The target is the pyrimidine-specific ribonucleoside hydrolase RihA from Bacillota.

Target sequence: MHKIIYDCDNTMGVKERDVDDGLTFLYLLGRKDVCISGVTTTYGNSTMDIVYDNTLRMFHELSIQDIPLLRGASSPKNRHSEAAEFLAEKAAESPGEITVLATGSLTNLLGAYEIDSNFFHHAKQIILMGGITNPLMINGKQLDELNFSCDPEATYQVLSSGAKVTVITGHICLQALFGEKEYKRLMESHDIKIYQYIRNKTNHWFVYIMKEFGIKGFYNWDIVAGVYLTNPQLFDTNITNLVSTSEDLKTGLLKIDNNSNKGYRVNMPTAINNIEEFNEIIFNTWANVAYAFDERK

Starting minibinder sequence: DEEELRKKIEKIKKALRKLKEDKEENGELSDSNLIWVFLILLEFTPEELKDLLEDVKDEFGIDFDIDDMTPEEMFNEFVDQFDN

A model of the two together, with the target as the first chain:
């Protein structure tokens, strides 16, 4: 039902790097109403080489053979890539049908536009994880925005494209702590093989975040965008006029001016309406992922 | 109620033994066992932690002199003692 391209900077399983892109991929795999046309990789959480190699490893571990995996650009200096070509081609083949879910830098999307100036017109919608409206604070510590700031020009072009754009900001993601209750459920689920895969890849991150921020869990940023794709009824609709320039976006800053005739409109949800239902959907969806596992300890 | 506390104490002591084995066998504490110790300690009330502290002193030879510990504070003390 949802025909998507997942554009991500997956480092799930890379020591001291975020796990959220990979947890989101598993969510998408577990959805019966999602058809993943391809996965395009981008930089952000790490370099392109690390992200691509890590994602290829994940495909192998999950025995995925029927989803294309495409390497993206390594930086804003050259946005042409296999990923950008794939994005442009698929959107043009099926105009109005492809949803782009982008949870990393937006370099590949601008690259696709540079290949085909109709790219944004062809997209059914674009769902982004990124951006801040004020400093993002976790337990008294400021966290810098990453996804939009990686390529401010690409971010500006995507946000102002005229496409149907939804922005899942860092702020709404703070409502989605994958906390002690969720992690205990994950740890206690001995017979569910995909949960075993998940905790083997996320344990180091739990410990890292506990030490670094002093919190009992971690924020599962990108999965908020994944759940928005499949269950938008759990979110508010908040059409917002943005006036951010490329300069503002160097820090991922989203400037709101609803009184201006200038700028561009995006949907920017502010609330997850039922966090218990949100978390239950995630666990039940992950449980649908087939996993054949042969692990030595 | 008494049985529930006894089960929790045995559960945490089992996790602590595994954590100690990590240090002895691998020279470092594993993430999985650290998470288990932490999550199990969070199940304890302050009063139950006092009971646990008495058992820990006997079995692991660890001596804390801190009144009214939180689960987080007790976790940190275990990590400090086992990392030696």
């Amino acid at each position: 039902m949802h025909k998507i391209i997942y554009d991500c900077d997956n480092t799930m399983g890379v020591k001291e790097r975020d796990v959220d892109d990979g947890l989101t991929f598993l969510y998408l795999l577990g959805r019966k109403d999602v058809c993943i046309s391809g996965v395009t990789t981008t930089y952000g959480n790490s370099t392109m080489d690390i992200v691509y190699d890590n994602t290829l490893r994940m495909f192998h571990e999950l025995s995925i053979q029927d989803i294309p995996l495409l390497r993206g650009a390594s930086s804003p200096k050259n946005r042409h890539s296999e990923a950008a070509e794939f994005l442009a081609e698929k959107a043009a083949e099926s105009p109005g049908e492809i949803t782009v879910l982008a949870t990393g830098s937006l370099t590949n999307l601008l690259g696709a536009y540079e290949i085909d100036s109709n790219f944004f017109h062809h997209a059914k919608q674009i769902i982004l994880m990124g951006g801040i409206t004020n400093p993002l604070m976790i337990n008294g510590k400021q966290l810098d925005e990453l996804n939009f700031s990686c390529d401010p020009e690409a971010t500006y072009q995507v946000l102002s494209s005229g496409a149907k754009v939804t922005v899942i900001t860092g702020h709404i993601c703070l409502q989605a702590l994958f906390g002690e209750k969720e992690y205990k459920r994950l740890m206690e689920s001995h017979d569910i093989k995909i949960y075993q895969y998940i905790r083997n890849k996320t344990n180091h991150w739990f410990v890292y975040i506990m030490k670094e921020f002093g919190i009992k869990g971690f924020y599962n940023w990108d999965i908020v965008a994944g759940v928005y794709l499949t269950n938008p009824q759990l979110f508010d609709t908040n059409i917002t006029n943005l006036v951010s320039t490329s300069e503002d976006l160097k820090t991922g800053l989203l400037k709101i001016d609803n009184n201006s005739n200038k700028g561009y409109r995006v949907n920017m949800p502010t609330a997850i309406n039922n966090i218990e239902e949100f978390n239950e959907i995630i666990f039940n969806t992950w449980a649908n992922v087939a996993y054949a596992f042969d692990e030595r300890k | 109620d008494e049985e529930e506390l006894r089960k929790k104490i045995e559960k945490i002591k089992k996790a602590l033994r595994k954590l100690k084995e990590d240090k002895e066998e691998n020279g470092e504490l594993s993430d999985s066992n650290l998470i288990w110790v932490f999550l199990i300690l969070l199940e304890f009330t302050p009063e139950e932690l006092k009971d646990l502290l008495e058992d820990v002193k006997d079995e692991f030879g660890i001596d804390f002199d801190i009144d009214d510990m939180t689960p987080e504070e007790m976790f940190n003390e275990f990590v400090d003692q086992f990392d030696n």

All structures, and all verdicts on whether a change strengthens, weakens or maintains binding, are computed rather than measured.

## Round 1

The starting design is the first reference for comparison. Its Glu43 forms a salt bridge with target Lys184. What does isoleucine in place of Glu43 do?

Result: A large predicted loss. The binder can no longer be placed reliably on the target. Isoleucine cannot pair with lysine's charge, so the bridge is probably an important anchor.

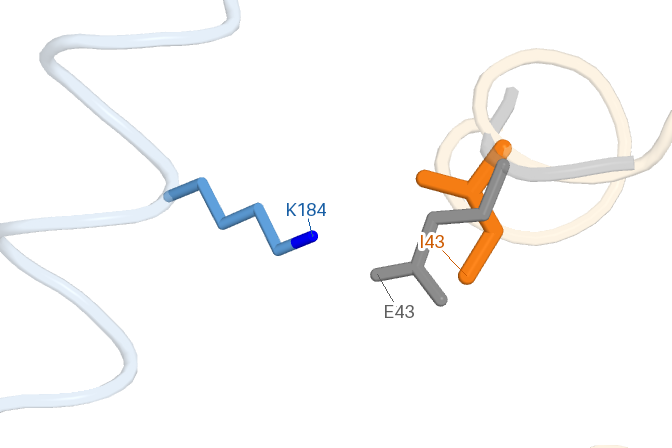
Isoleucine (orange) in place of Glu43 (gray), overlaid on the earlier pose beside target Lys184 (blue). These views use one predicted model apiece and draw its polar contacts as dashes; some don't hold up in repeat predictions, and the text doesn't count them.

## Round 2

Binder Phe75, in helix 4, rests against target Met210. How does glutamate in place of Phe75 fare?

Result: The change is predicted to diminish binding. Glu75 forms a salt bridge with target Lys216, and binder Asp83 another with target Lys211, but position 75 leaves Met210 and packing loosens elsewhere. The charge pairs apparently cannot make up for the lost nonpolar contact.

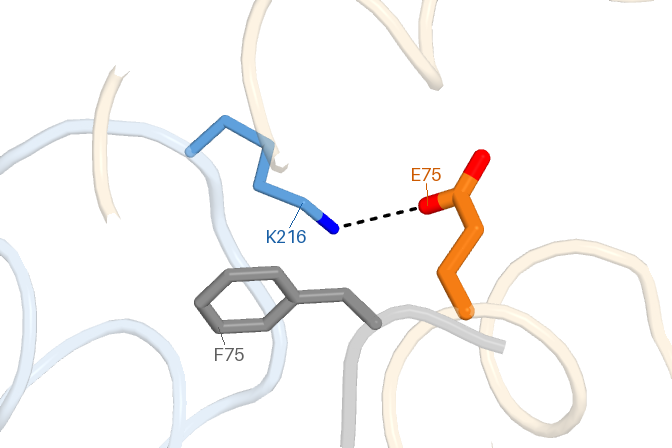
Glutamate in place of Phe75 near target Lys216, with the old binder overlaid on the new pose.

## Round 3

In binder helix 2, Phe38 lies against target Phe206, Met210 and Lys216. What follows from leucine in place of Phe38?

Result: A predicted gain, and this design becomes the reference. Leu38 keeps Met210 and Lys216 but gives up Phe206. A smaller hydrophobic side chain may fit more comfortably, though the contacts alone do not explain the gain.

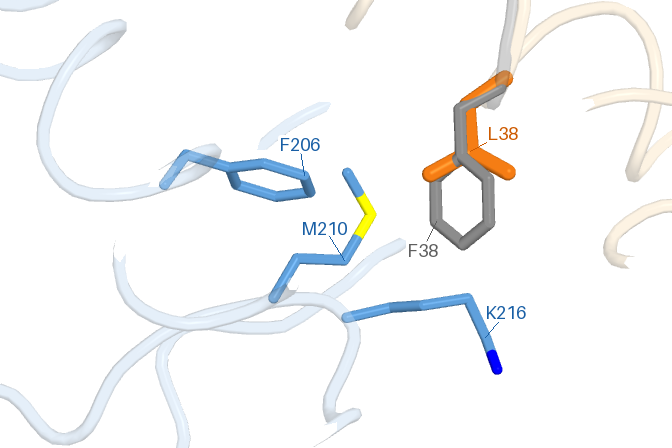
Leucine in place of Phe38, with target Phe206, Met210 and Lys216.

## Round 4

Binder Ser32, in helix 2, only grazes target Met187 and Asn203. Does glutamate in place of Ser32 matter?

Result: The design is more likely to bind, by the model, and becomes the reference. Glu32 brushes the same residues plus target Arg199, while binder Leu38 regains target Phe206. Loose attraction to the positive arginine may help, although no salt bridge appears.

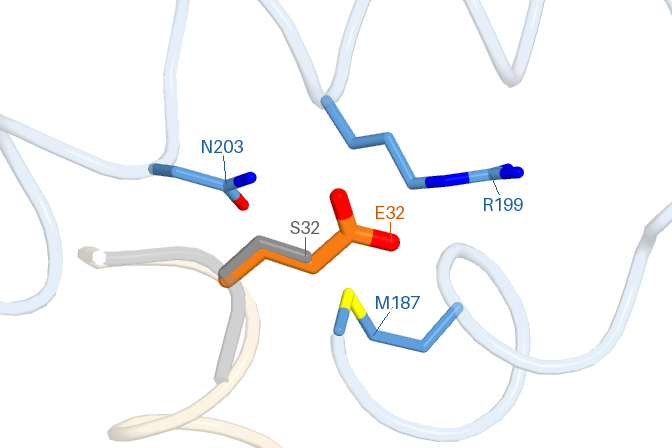
Glutamate in place of Ser32, with target Met187, Arg199 and Asn203.

## Round 5

Binder Glu32 skims target Met187, Arg199 and Asn203. Binder Ile35 nestles among target Tyr183, Met187, Asn203, Phe206 and Val207, while binder Leu38 meets target Phe206, Met210 and Lys216. What happens with leucine in place of both Glu32 and Ile35, and valine in place of Leu38?

Result: Predicted binding falls sharply, and no dependable pose emerges. Removing a charge while reshaping the hydrophobic face may spoil the fit, but this round cannot separate the changes.

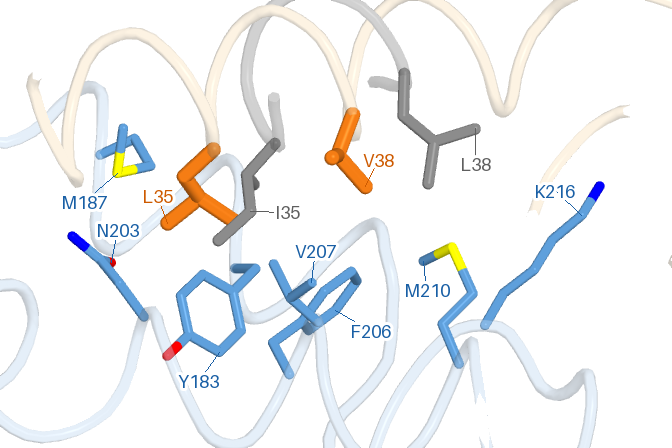
Leucine in place of Ile35 and valine in place of Leu38, with target residues including Tyr183, Phe206 and Met210.

## Round 6

Binder Ile35 spans the largely hydrophobic target patch around Tyr183, Met187 and Phe206. What comes of alanine in place of Ile35?

Result: Predicted binding is about level, and the reference stays. Ala35 touches only target Asn203, but binder Leu39 picks up target Met187 and Phe206, and binder Asp31 pairs with target Lys15. These contacts may offset the packing lost here and elsewhere.

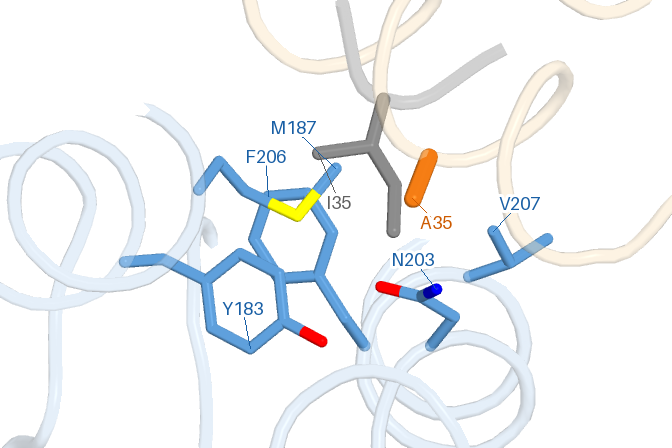
Alanine in place of Ile35, with target Tyr183, Met187, Asn203, Phe206 and Val207.

## Round 7

Binder Asp31, in helix 2, sits against target Asn203, His204 and Val207. How does histidine in place of Asp31 compare?

Result: A predicted loss. His31 keeps the same neighbors, while binder Leu38 loses target Lys216 and some packing appears elsewhere. With the local contacts preserved, the missing negative charge or added bulk is a plausible cause.

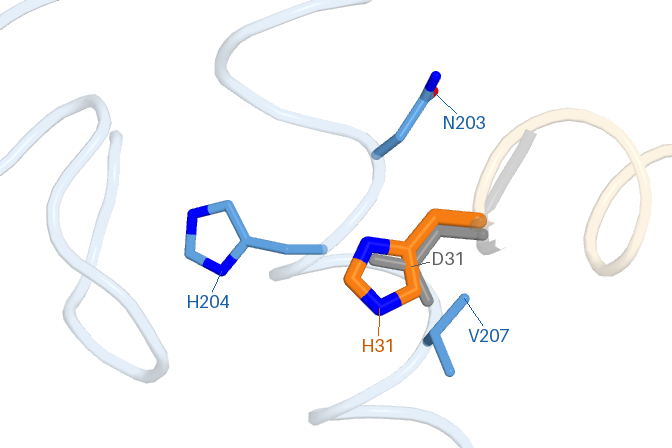
Histidine in place of Asp31, with target Asn203, His204 and Val207.

## Round 8

Binder Ile35 still contacts target Tyr183, Met187, Asn203, Phe206 and Val207. What does leucine in place of Ile35 do on its own?

Result: By the model, the design is far less likely to bind. Leu35 loses Met187, and binder Asp31 and Trp36 part from target Val207 and Glu188, respectively. Since alanine is tolerated, the likely trouble is that leucine's different branching puts bulk where it shifts the helix.

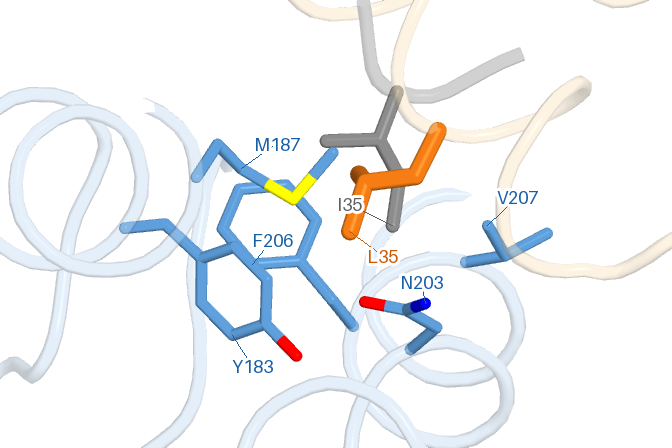
Leucine in place of Ile35, with target Tyr183, Met187, Asn203, Phe206 and Val207.

## Round 9

Along binder helix 2, Asp31 meets target Asn203, His204 and Val207, binder Glu32 lies near target Arg199, and binder Leu39 presses on target Glu180 and Lys184. What about methionine in place of Asp31, glutamine in place of Glu32 and isoleucine in place of Leu39?

Result: A large predicted loss, with no trustworthy placement of the binder. Losing two negative charges or altering the branching at position 39 could be responsible.

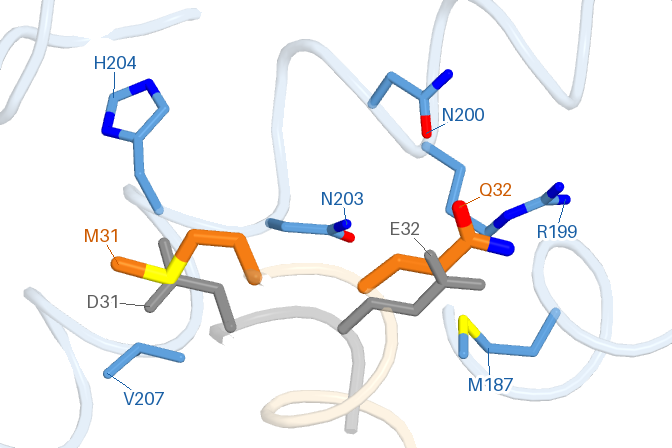
Methionine in place of Asp31 and glutamine in place of Glu32, with target residues including Arg199, Asn203 and His204.

## Round 10

Binder Ile35 covers the target patch around Met187 and Phe206, whereas binder Asp58, in a loop, and Val79, in helix 4, make no consistent target contact. What is the effect of alanine in place of Ile35, glutamate in place of Asp58 and methionine in place of Val79?

Result: Together they are predicted to boost binding, and all three enter the reference. Ala35 keeps only target Asn203, binder Leu39 again takes up Met187 and Phe206, and binder Glu72 reaches target Met210. Glu58 and Met79 stay off the interface. Alanine alone is neutral, so they may act through the binder's fold, but neither can be credited individually.

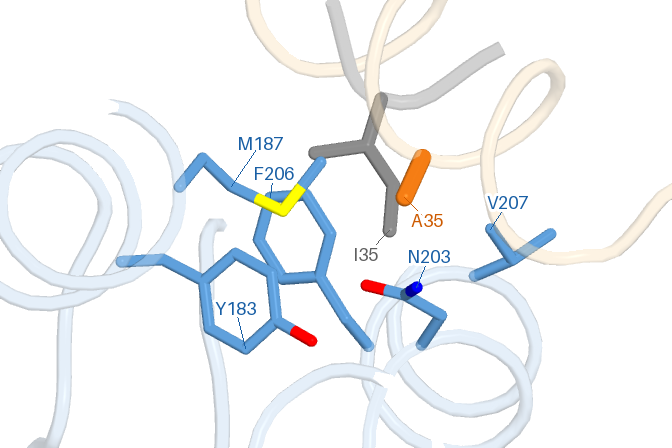
Alanine in place of Ile35, with target residues including Met187, Asn203 and Phe206.

## Round 11

Binder Leu34, in helix 2, grazes target Val207, while binder Met74 and Phe82, in helix 4, lack lasting target contacts. What follows from glutamine in place of Leu34, phenylalanine in place of Met74 and leucine in place of Phe82?

Result: The combination is predicted to diminish binding greatly. Gln34 brushes target Val207 and Lys211, and the other two remain off the interface. Binder Glu72, Phe75 and Asn76 lose contacts with target Gly214, Met210 and Lys211, respectively, suggesting that altered internal packing displaces helix 4.

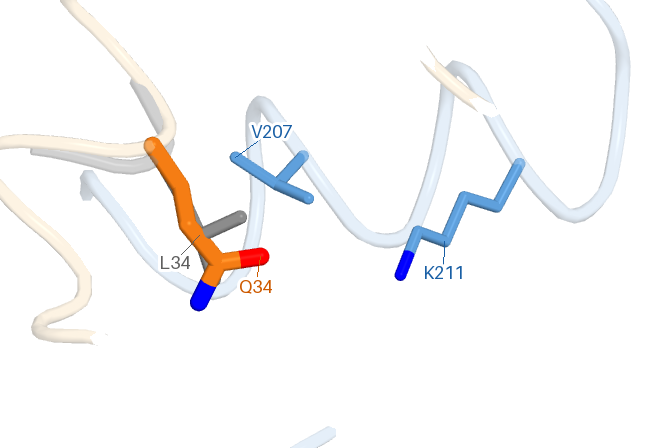
Glutamine in place of Leu34, with target Val207 and Lys211.

## Round 12

Binder Asp31 now forms a salt bridge with target Lys15 and touches target Asn203 and His204. How does tyrosine in place of Asp31 fare?

Result: Binding is less likely, by the model. Tyr31 lies against those residues and target Val207 but cannot form the bridge, and binder Phe75 loses target Met210 and Lys211. As with histidine, a ring seems a poor substitute for a small acid.

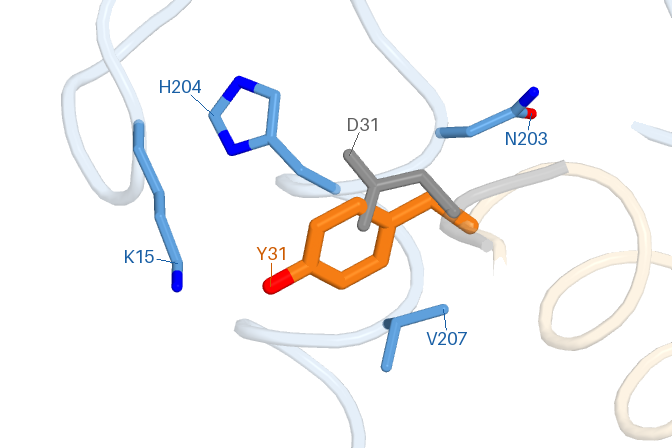
Tyrosine in place of Asp31, with target Lys15, Asn203, His204 and Val207.

## Round 13

Binder Asn76, in helix 4, leans on target Lys211 and hydrogen-bonds to its backbone. What does valine in place of Asn76 do?

Result: It brings a predicted loss. Val76 makes no stable target contact and binder Phe75 loses packing, although binder Glu72 gains a salt bridge with target Lys216. Valine's side chain cannot supply the hydrogen bond, which probably steadies this helix on the target.

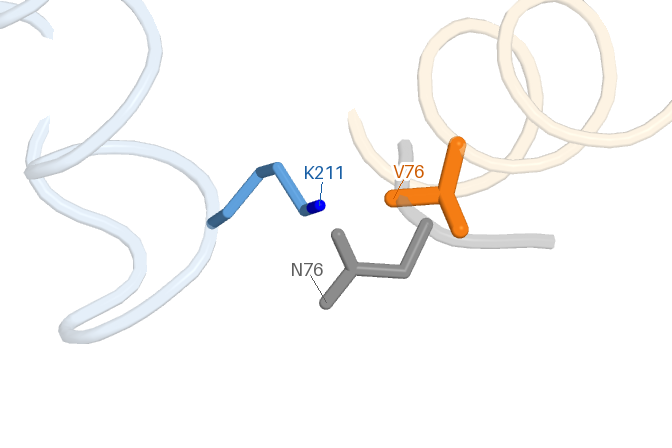
Valine in place of Asn76, with target Lys211.

## Round 14

Binder Glu32 skims target Met187 and Asn203, binder Glu43 pairs with target Lys184, and binder Phe75 covers target Val207, Met210 and Lys211. What happens with glutamine in place of Glu32, aspartate in place of Glu43 and leucine in place of Phe75?

Result: A large predicted loss. Gln32 gains hydrogen bonds with target Tyr183 and Arg199, but Leu75 retains only Met210. The shorter Asp43 switches to target Lys216 and sits near the like charge of target Glu180. Repulsion and reduced packing may together outweigh the new bonds.

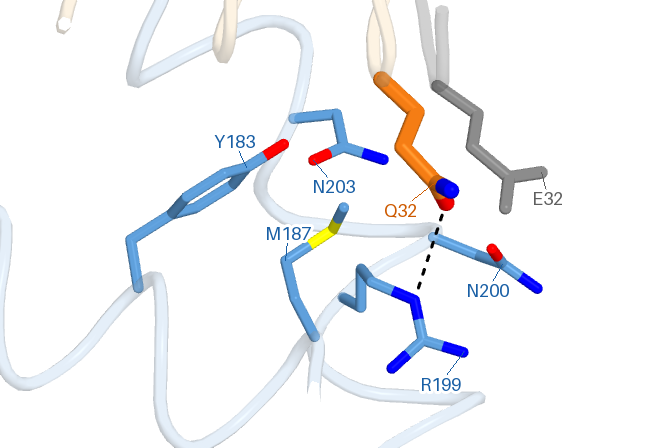
Glutamine in place of Glu32, with target residues including Tyr183, Arg199 and Asn203.

## Round 15

Binder Leu38 contacts target Phe206, Val207 and Met210; binder Leu42 contacts target Glu180 and Lys216; and binder Glu72 contacts target Met210 and Gly214. What comes of methionine in place of Leu38, glutamate in place of Leu42 and phenylalanine in place of Glu72?

Result: Modelled binding drops steeply. Met38 keeps its partners, Phe72 lies along target Lys211 through Gly214, and binder Phe75 loses some packing. Glu42 puts a negative charge beside target Glu180, a plausible penalty that is not tested alone.

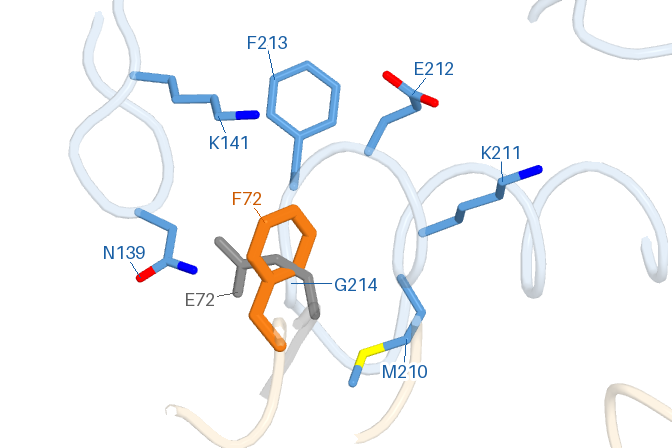
Phenylalanine in place of Glu72, with target residues including Lys211, Glu212, Phe213 and Gly214.

## Round 16

Binder Leu34 makes only glancing contact with target Val207. What does glutamine in place of Leu34 do alone?

Result: A predicted loss, milder than in round 11. Gln34 still grazes Val207, but binder Glu72 loses target Gly214, and binder Asn76 lets go of target Lys211. Leucine may help hold helix 4 in position.

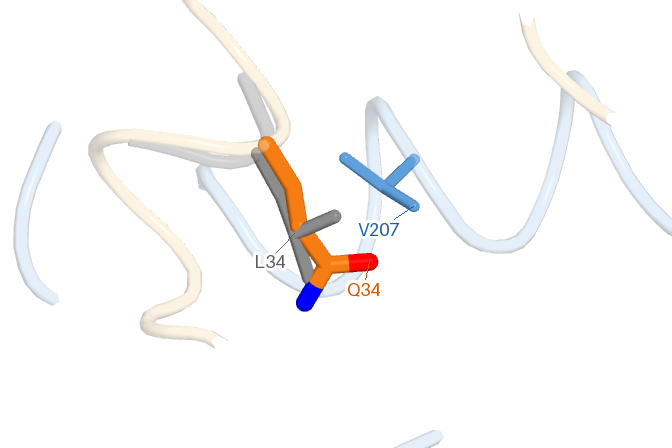
Glutamine in place of Leu34, with target Val207.

## What the predictions favor

The best design comes from round 10 and is far more likely to bind than the start, by the model. It carries glutamate in place of Ser32, alanine in place of Ile35, leucine in place of Phe38, glutamate in place of Asp58 and methionine in place of Val79.

Final sequence: DEEELRKKIEKIKKALRKLKEDKEENGELSDENLAWVLLILLEFTPEELKDLLEDVKEEFGIDFDIDDMTPEEMFNEFMDQFDN

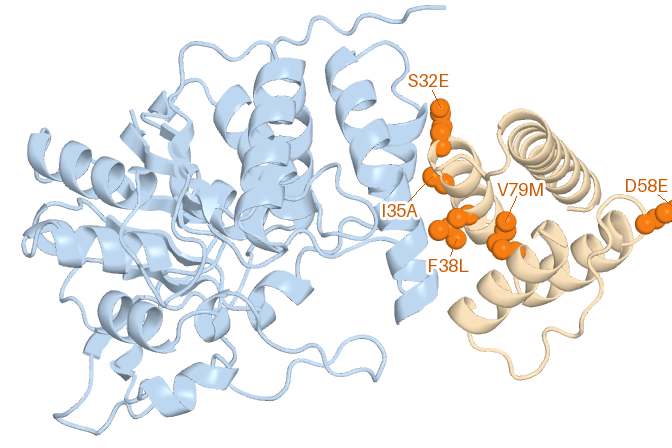
The final complex, with the target pale blue, the binder pale orange and side chains that differ from the start as orange spheres.

The predictions favor a hydrophobic face on binder helices 2 and 4, where Trp36, Leu38, Leu39 and Phe75 together cover target Met187, Phe206, Val207 and Met210. Leucine suits binder position 38 better than phenylalanine, and position 35 accepts alanine or isoleucine.

Around this face they favor specific polar partners: binder Asp31 for target Lys15, binder Glu43 for target Lys184, and binder Asn76 for the backbone of target Lys211. Glutamate is preferred to serine at binder position 32.

In the binder, they argue against leucine at 35, histidine or tyrosine at 31, glutamine at 34, glutamate at 75, and branched hydrophobic side chains at 43 or 76. Negative charge close to target Glu180 also looks unfavorable, though that evidence comes only from combined changes.